What is the target? It is an acyl dehydratase from Eubacteriales, and the sequence shown may be only one domain of it. Enzymes of this family typically add water to, or remove it from, acyl chains carried as thioesters.

Target sequence: MDYGNSIKKWEEFNVGDSTKYAKTITSADIVIWCGLTGDMNPIHLDREYSRKTQFKDIIVPGIYVLGFISATLGKILGSIYASQTVRFTKPVYVNDTISAESTIIDKLENKRMLKLHTRCANQNEETVLDGEALLYIPRP

What does the site look like? It is mostly helical and largely greasy: V31, I32, L36, M40, P42 and L45 offer hydrophobic surface, with small A28 and G35 among them. Polar S27, D46, R47 and E48 belong to the same site.

What meets it? A 79-residue minibinder, whose second and third helices supply most of the interface. In the starting design, E27 holds the target's S27 and R47, while I31, L35, I37, I38, F53, M57, I60 and L61 cover the greasy part.

Starting design: GAEEIVRELRPLLDAMKEEYSGPEYPESRDIMDGLFIIAAAQARINPGRALNFLRQMREILSDEAVVEFIDHQIRIVEQ

In silico complex, binder last:
């Protein structure tokens, strides 16, 4: 569903509605993320270092992958991203294609909050990130 | 100034990606793209930020092509 042109009214949100985003991760992305945030952990940047770890290669920062959930939520114009719980369930590698999906699972009427199941999966349909978000939908 | 630094960084990126255009270097070229983007953005704020970033990366990264690129970037930003 495309939310891009207007702010939806509270009544227009339904349990089961979802938004999606997908991206193939590049080494450029990781360098940019590390430079932007100051996260200089060599497990994300140095192949020689990372080859010696249990992962055997550079791994993508889990929190960078969570950014793709933010991209799905940003399609709900006017919403306020209030909270997020997350579990990182599998390592993510450079060149993985990650599909993010946020699905409304509850509407908290008295708080005007949407509860969303938030999930990222790799190209093999394996879950790499799982969690829940709360979005506040302001009154017009 | 900052715009002069950024103008010099682009031709360097292009030259380095051409030098390392073989099939064994696609990841090196991606890293060079990321380094360019952040270094250029930081240099527009001030050159000291770009230098700090590049020097930190120089200590972490060991890819031969990438290290050569960083050394060239540092020389440009220090001018």
């Amino acid at each position: 569903m495309d939310y891009g042109n207007s702010i939806k009214k509270w009544e227009e949100f339904n349990v089961g509605d979802s938004t999606k985003y997908a991206k193939t991760i590049t080494s450029a992305d990781i360098v940019i993320w590390c430079g932007l945030t100051g996260d200089m952990n060599p497990i994300h940047l140095d192949r020689e270092y990372s080859r010696k770890t249990q992962f055997k290669d550079i791994i993508v920062p889990g929190i960078y992958v969570l950014g793709f959930i933010s991209a799905t939520l940003g399609k709900i114009l006017g919403s306020i991203y209030a909270s997020q719980t997350v579990r990182f369930t599998k390592p993510v590698y450079v060149n993985d294609t990650i599909s993010a999906e946020s699905t409304i699972i509850d509407k908290l009427e008295n708080k005007r909050m949407l509860k969303l199941h938030t999930r990222c999966a790799n190209q093999n349909e394996e879950t790499v990130l799982d969690g829940e978000a709360l979005l506040y939908i302001p009154r017009p | 100034g900052a715009e002069e630094i950024v103008r010099e960084l682009r031709p360097l990126l292009d030259a380095m990606k051409e030098e390392y255009s073989g099939p064994e270097y696609p990841e090196s070229r991606d890293i060079m793209d990321g380094l360019f983007i952040i270094a250029a953005a930081q240099a527009r704020i001030n050159p000291g930020r770009a230098l700090n970033f590049l020097r930190q990366m120089r200590e972490i990264l060991s890819d031969e092509a990438v290290v050569e690129f960083i050394d060239h970037q540092i020389r440009i930003v220090e001018q």

How firm is the evidence? Every structure here, and every gain, loss or lack of change, is a computed estimate and not a measurement.

## E27Q + I31L

What happens when helix 2 of the binder takes E27Q and I31L together? Computed binding goes down sharply, and the starting design remains the incumbent. Before the change, E27 hydrogen-bonds to the target's S27 and forms a salt bridge with R47, while I31 rests against S27 and V31. Afterwards the model finds no placement it trusts, so the new contacts cannot be read. Glutamine is neutral and cannot keep the salt bridge, which may matter, but the pair is never separated here.

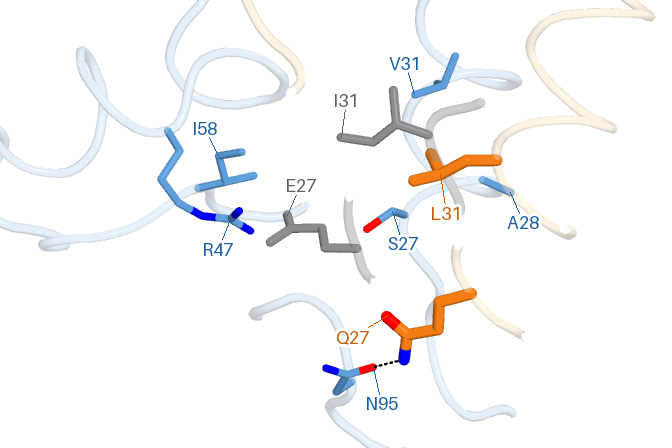
Close-up of E27Q and I31L, with old side chains gray, new ones orange and target residues blue, including S27, V31 and R47. Each close-up shows one of several predicted models, with close polar atoms joined by dashes; a bond that most other predictions lack is treated as absent in the text.

## I38F

Does a larger, aromatic side chain suit position 38, also on helix 2? The candidate is predicted to bind better than the incumbent, and I38F is carried forward. The old isoleucine touches only the target's I32; the phenylalanine touches I32, G35 and L36. Its greater hydrophobic surface probably helps on this greasy stretch. Elsewhere, Q56 now meets M40 and the backbone of S62 hydrogen-bonds to D46, though I31 gives up S27 and F53 gives up M40.

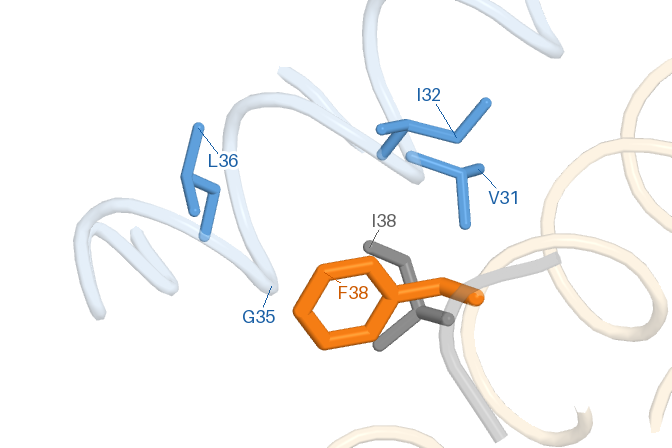
Close-up of I38F, with the target's V31, I32, G35 and L36 drawn.

## E27S

Can a short, neutral serine stand in for the glutamate at position 27? This candidate is predicted to bind much more weakly, so the incumbent keeps E27. The glutamate reaches both S27 and R47 of the target; the new serine hydrogen-bonds to R47 alone. D30 of the binder does come to rest on the target's S27, but that does not rescue the prediction. The likeliest reason is the missing negative charge opposite the positive R47.

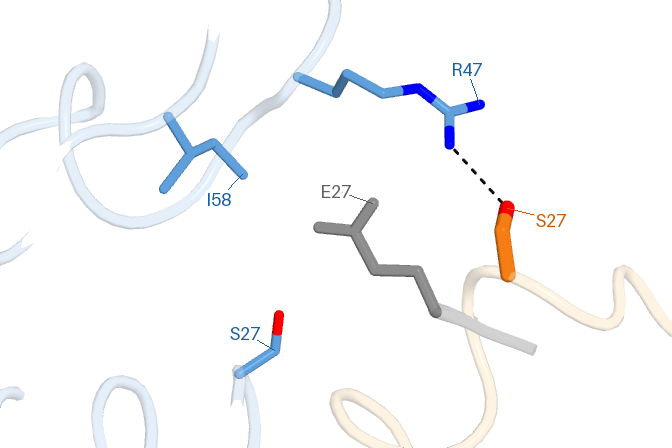
Close-up of E27S, with the target's S27, R47 and I58 drawn.

## Q73L

What can a mutation do on helix 4, where Q73 has no steady contact with the target? By the model, the candidate with Q73L is more likely to bind, and it becomes the incumbent. Leucine does not touch the target steadily either. The one recorded shift is remote: I60, on helix 3, now meets the target's M40. The contacts show that change but not how position 73 brings it about, so the cause stays open.

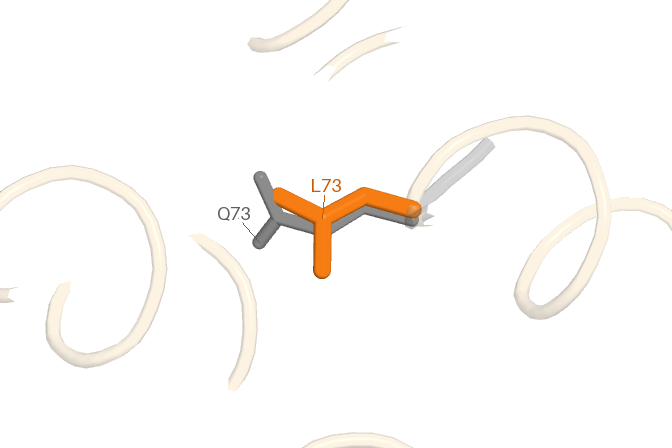
Close-up of Q73L, where no target residue is close enough to be drawn.

## D30E

Is one extra carbon at position 30 of helix 2 tolerated if the charge stays the same? Computed binding falls a long way, and D30 stays in the incumbent. The aspartate only grazes the target's S27 and A28. The glutamate's side chain makes a hydrogen bond to the backbone of S27, which looks like an improvement on paper. Meanwhile M57 picks up V31 and I60 lets go of M40. Since charge is unchanged, the added length is the probable culprit, and a new hydrogen bond evidently does not guarantee a better prediction.

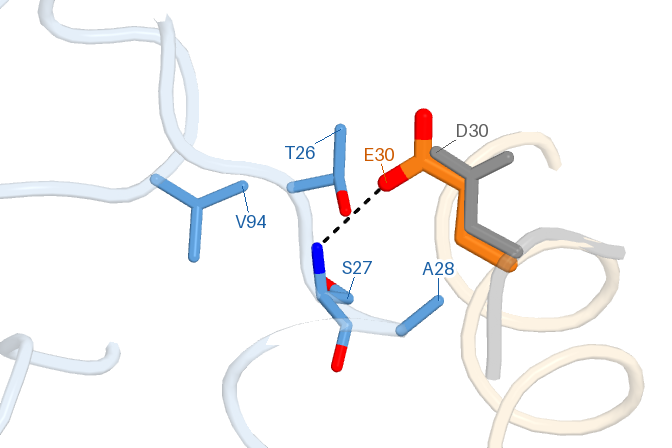
Close-up of D30E, with the target's T26, S27, A28 and V94 drawn.

## I31K + F53Y

How does the interface respond to two more polar side chains, I31K on helix 2 and F53Y on helix 3? The candidate is predicted to bind worse, and neither mutation is kept. I31 previously covers the target's V31; K31 leaves it, touches S27 and hydrogen-bonds to the backbone of L45. Y53 stays against G35, as F53 does, and adds a hydrogen bond to the backbone of V31. M57 also gains V31, but L35 loses V31 and F38 loses I32. Polar bonds may be a poor trade for lost greasy contact, though the two mutations cannot be judged apart.

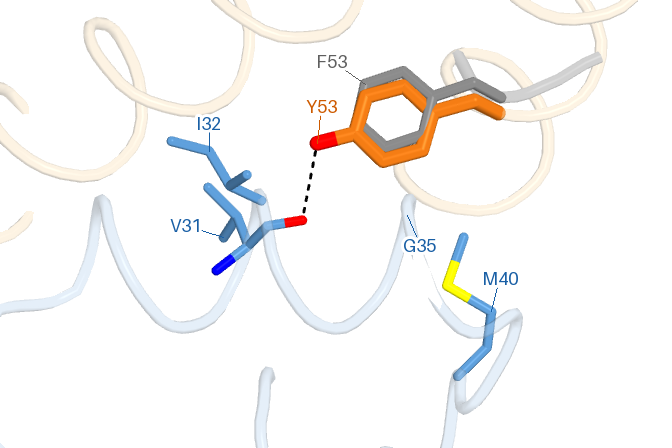
Close-up of F53Y, with the target's V31, I32, G35 and M40 drawn.

## M57R

Could a long, charged arginine replace M57 on helix 3? The model expects far weaker binding, and the incumbent is unchanged. M57 sits against the target's M40 and L45, both hydrophobic. With arginine there, no reliable arrangement of the two proteins emerges, so its contacts are unknown. A positive charge placed against greasy residues is a plausible reason.

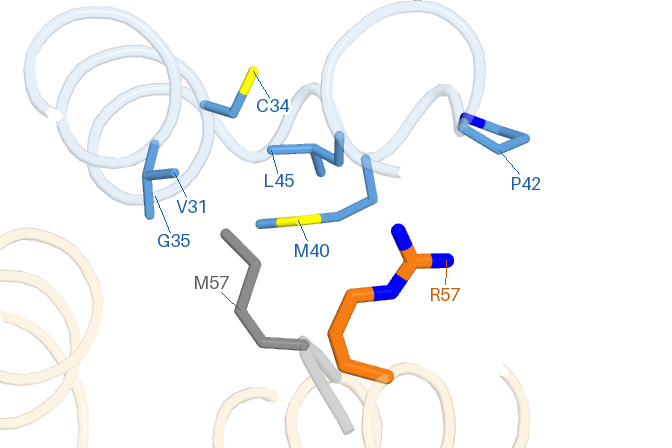
Close-up of M57R, with the target's V31, C34, G35, M40, P42 and L45 drawn.

## G34A

Is there room for a single methyl group at G34, on helix 2? The candidate is much less likely to bind, by the model, and the glycine stays. G34 makes only light contact with the target's A28, V31 and I32. Once it is alanine, the predicted placement is no longer trustworthy, so nothing can be said about where the methyl goes. Crowding is a fair guess, because alanine is larger than glycine and otherwise similar in character.

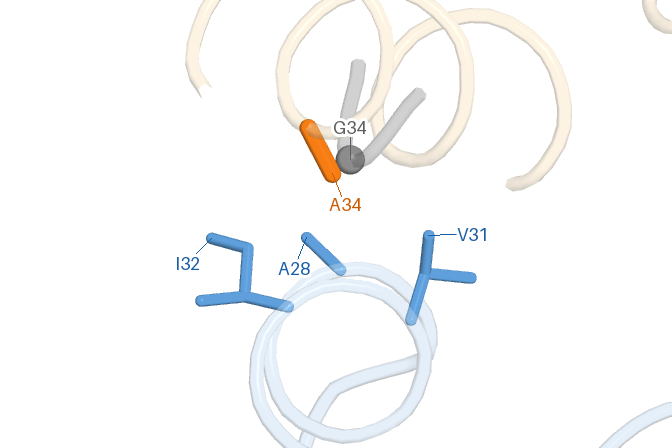
Close-up of G34A, with the target's A28, V31 and I32 drawn.

## I60M

Will one hydrophobic side chain do as well as another at position 60 on helix 3? Here computed binding drops steeply, and I60 is retained. Both isoleucine and methionine touch the target's M40, P42 and L45, so the difference lies elsewhere. F38 loses I32, L61 loses L45, and the backbone of S62 loses its hydrogen bond to D46. New contacts appear too: R49 with the backbone of L36, F53 with M40 and M57 with V31. Methionine's different shape may disturb the surrounding fit, even though its own contacts look intact.

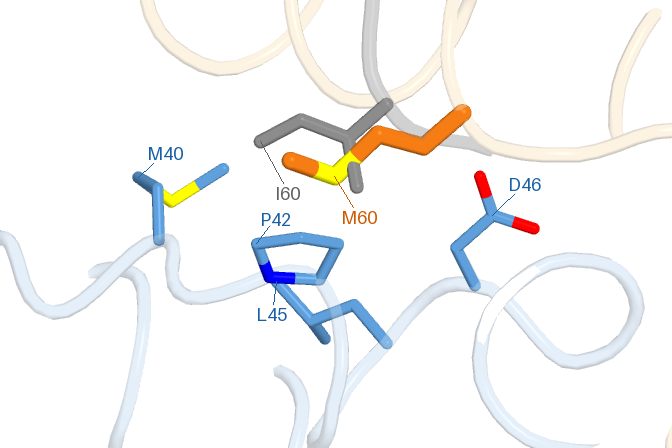
Close-up of I60M, with the target's M40, P42, L45 and D46 drawn.

## L61M + H72G

What follows when L61M, in the loop after helix 3, is combined with H72G on helix 4? The candidate is predicted to bind more tightly, and both mutations enter the incumbent. Position 61 rests on the target's L45 before and after, so methionine preserves the greasy contact. Position 72 has no steady target contact in either form. F53 regains M40. Nothing here shows which mutation deserves the credit, or whether both do.

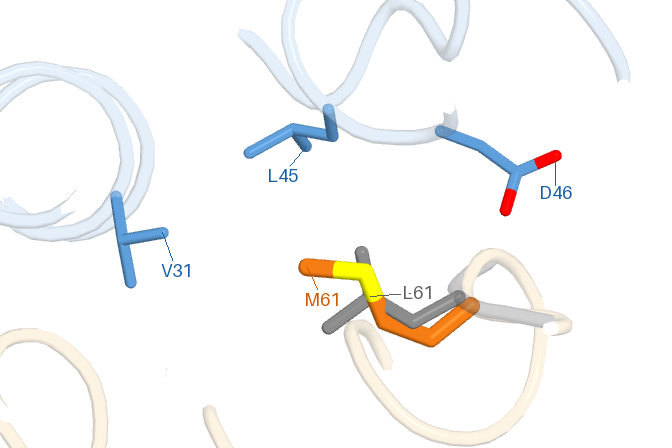
Close-up of L61M, with the target's V31, L45 and D46 drawn.

## A2R

Does a positive charge near the start of helix 1 make any difference? The model scores this candidate as a weaker binder than the incumbent, which keeps A2. Neither alanine nor arginine has a steady contact with the target. R49 gains a hydrogen bond to the backbone of L36 and F53 gains V31, so the listed contacts actually grow. They offer no explanation for the decline.

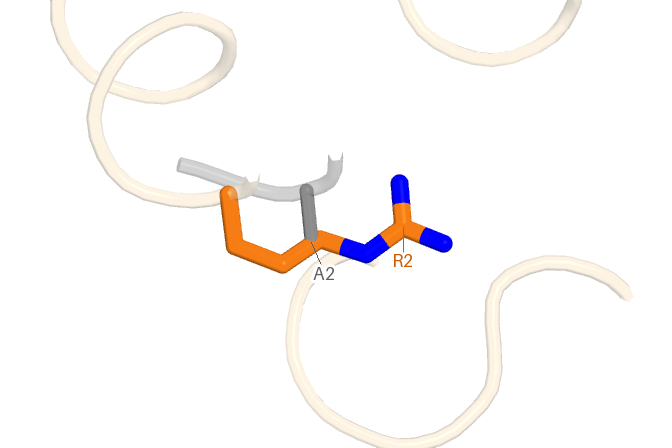
Close-up of A2R, where no target residue is close enough to be drawn.

## V66I

And a slightly larger greasy residue at position 66, on helix 4? Predicted binding is far worse, and V66 remains. The residue does not touch the target steadily as valine or as isoleucine. The only recorded change at the interface is that F53 loses M40, which seems small beside so large a drop. The extra bulk could upset the binder's own packing, but the contacts do not show this.

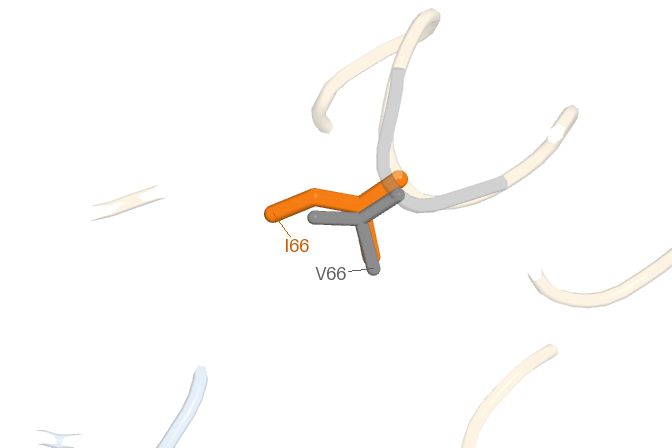
Close-up of V66I, where no target residue is close enough to be drawn.

## Q56M

Q56, on helix 3, lies against the target's M40; would methionine be a better partner for it? The candidate is predicted to bind much worse, so Q56 stays. M56 still touches M40, and other contacts are added: R49 hydrogen-bonds to the backbones of G35 and L36, and F53 reaches V31. None of this accounts for the result. It does show that matching greasy with greasy is no guarantee, even beside a hydrophobic target residue.

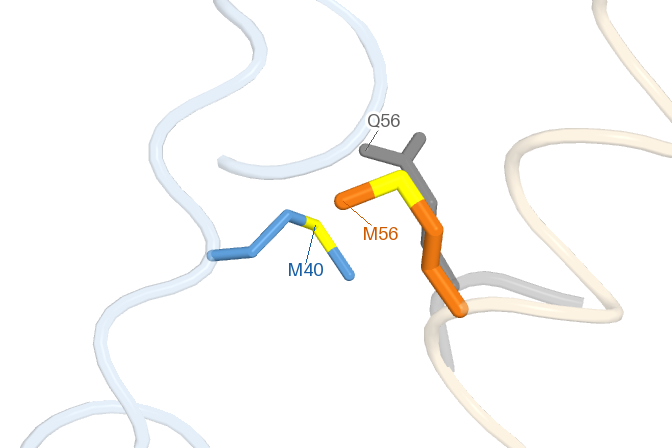
Close-up of Q56M, with the target's M40 drawn.

## D63R

What if the charge at position 63, in the loop after helix 3, is reversed? Computed binding goes down, and the incumbent holds on to D63. One might expect arginine to suit the target's negative D46 better than aspartate does. Yet both residues only brush against D46, and no other contact changes. The expected attraction does not appear as a firm interaction, and the reason for the decline is unclear.

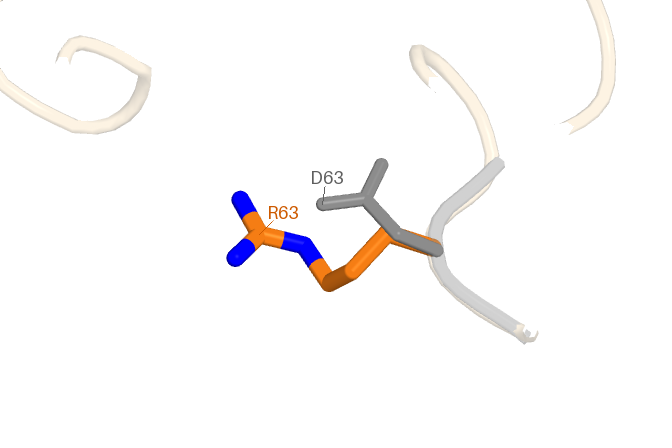
Close-up of D63R, where no target residue is close enough to be drawn.

## G34A, on the newer incumbent

Does G34A fare differently now that the incumbent also carries L61M and H72G? No: the candidate is again predicted to bind far more weakly, and G34 is kept. This time the contacts can be read. A34 presses on the target's A28, V31 and I32, which the glycine only grazes. E27 and I31 both move against S27, but I37 loses I32, while F53 and I60 lose M40. An added methyl group that crowds this spot would fit both results.

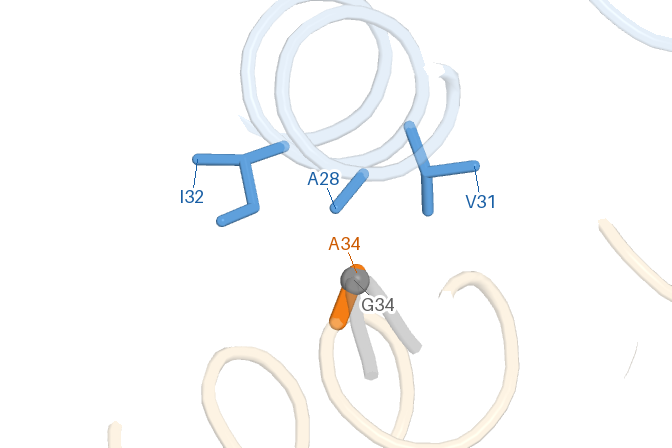
Close-up of G34A on the newer incumbent, with the target's A28, V31 and I32 drawn.

## M61H

Can histidine, a more polar side chain, take over at position 61? The candidate is far less likely to bind, by the model, and M61 stays. Histidine still touches the target's L45 and adds a hydrogen bond to that residue's backbone. F53, however, loses M40. Polarity at a spot that faces leucine is a reasonable suspect, and the added hydrogen bond does not make up for it.

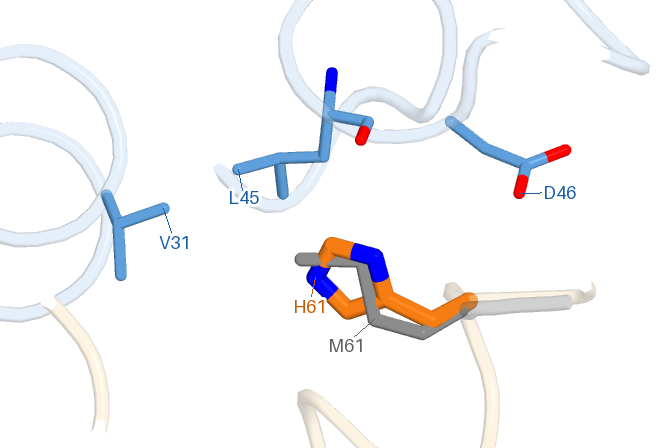
Close-up of M61H, with the target's V31, L45 and D46 drawn.

## E27W

Would a large aromatic side chain at position 27 make up for the lost glutamate? It is predicted to bind worse, and E27 remains. Tryptophan keeps a hydrogen bond to the target's S27 and lies against R47 and I58, but it cannot form the salt bridge. I31 gains S27, while F53 loses M40. As with the other replacements tried here, the negative charge facing R47 is gone, which is the simplest explanation.

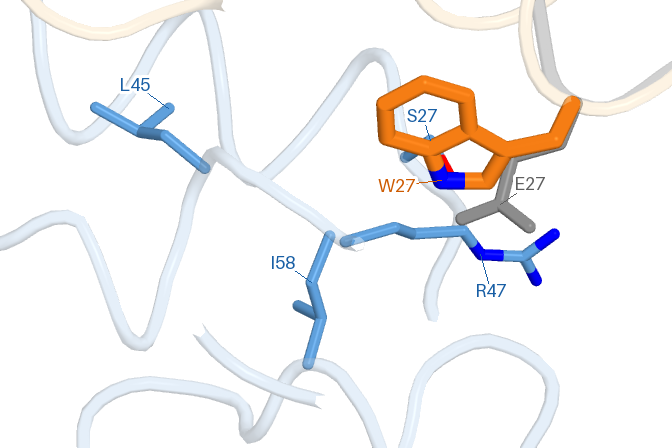
Close-up of E27W, with the target's S27, L45, R47 and I58 drawn.

## The resulting design

Which candidate stands as the overall best? It is the incumbent carrying I38F + Q73L + L61M + H72G, predicted to bind far better than the starting design, with a confidently modelled interface.

Final design: GAEEIVRELRPLLDAMKEEYSGPEYPESRDIMDGLFIFAAAQARINPGRALNFLRQMREIMSDEAVVEFIDGLIRIVEQ

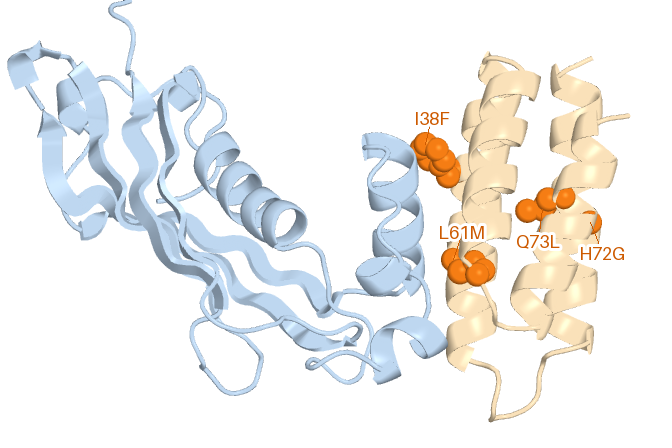
The whole final complex, with the target pale blue, the binder pale orange and the side chains that differ from the start shown as orange spheres.

## What this target wants from a binder

Which positions carry the interface? On helix 2, E27 faces S27 and R47, and I31, L35, I37 and F38 cover V31, I32, G35 and L36. On helix 3, F53, Q56, M57 and I60 gather around M40, with M57 and I60 also reaching L45. In the loop, M61 covers L45 and S62 hydrogen-bonds to D46.

What kind of side chain does each need? The predictions favor a negative charge at 27, since glutamine (tested alongside I31L), serine and tryptophan all do worse. They favor a large aromatic at 38, and glycine at 34 and aspartate at 30, where even small additions are costly. Position 57 appears to want a greasy residue, and 60 specifically isoleucine over methionine. At 61 a greasy residue looks right, though the benefit of methionine over leucine is tied up with H72G. Isoleucine at 31 and phenylalanine at 53 remain sensible choices, but their replacements are tested only in pairs.

What is best avoided? The predictions speak against arginine at 57, histidine at 61, and trading the glutamate at 27 for a neutral residue. They also warn against judging by contacts alone: D30E, Q56M and M61H all keep or gain contacts and still fall far behind. Positions away from the target matter as well, since Q73L helps while A2R and V66I hurt, for reasons the interface does not reveal.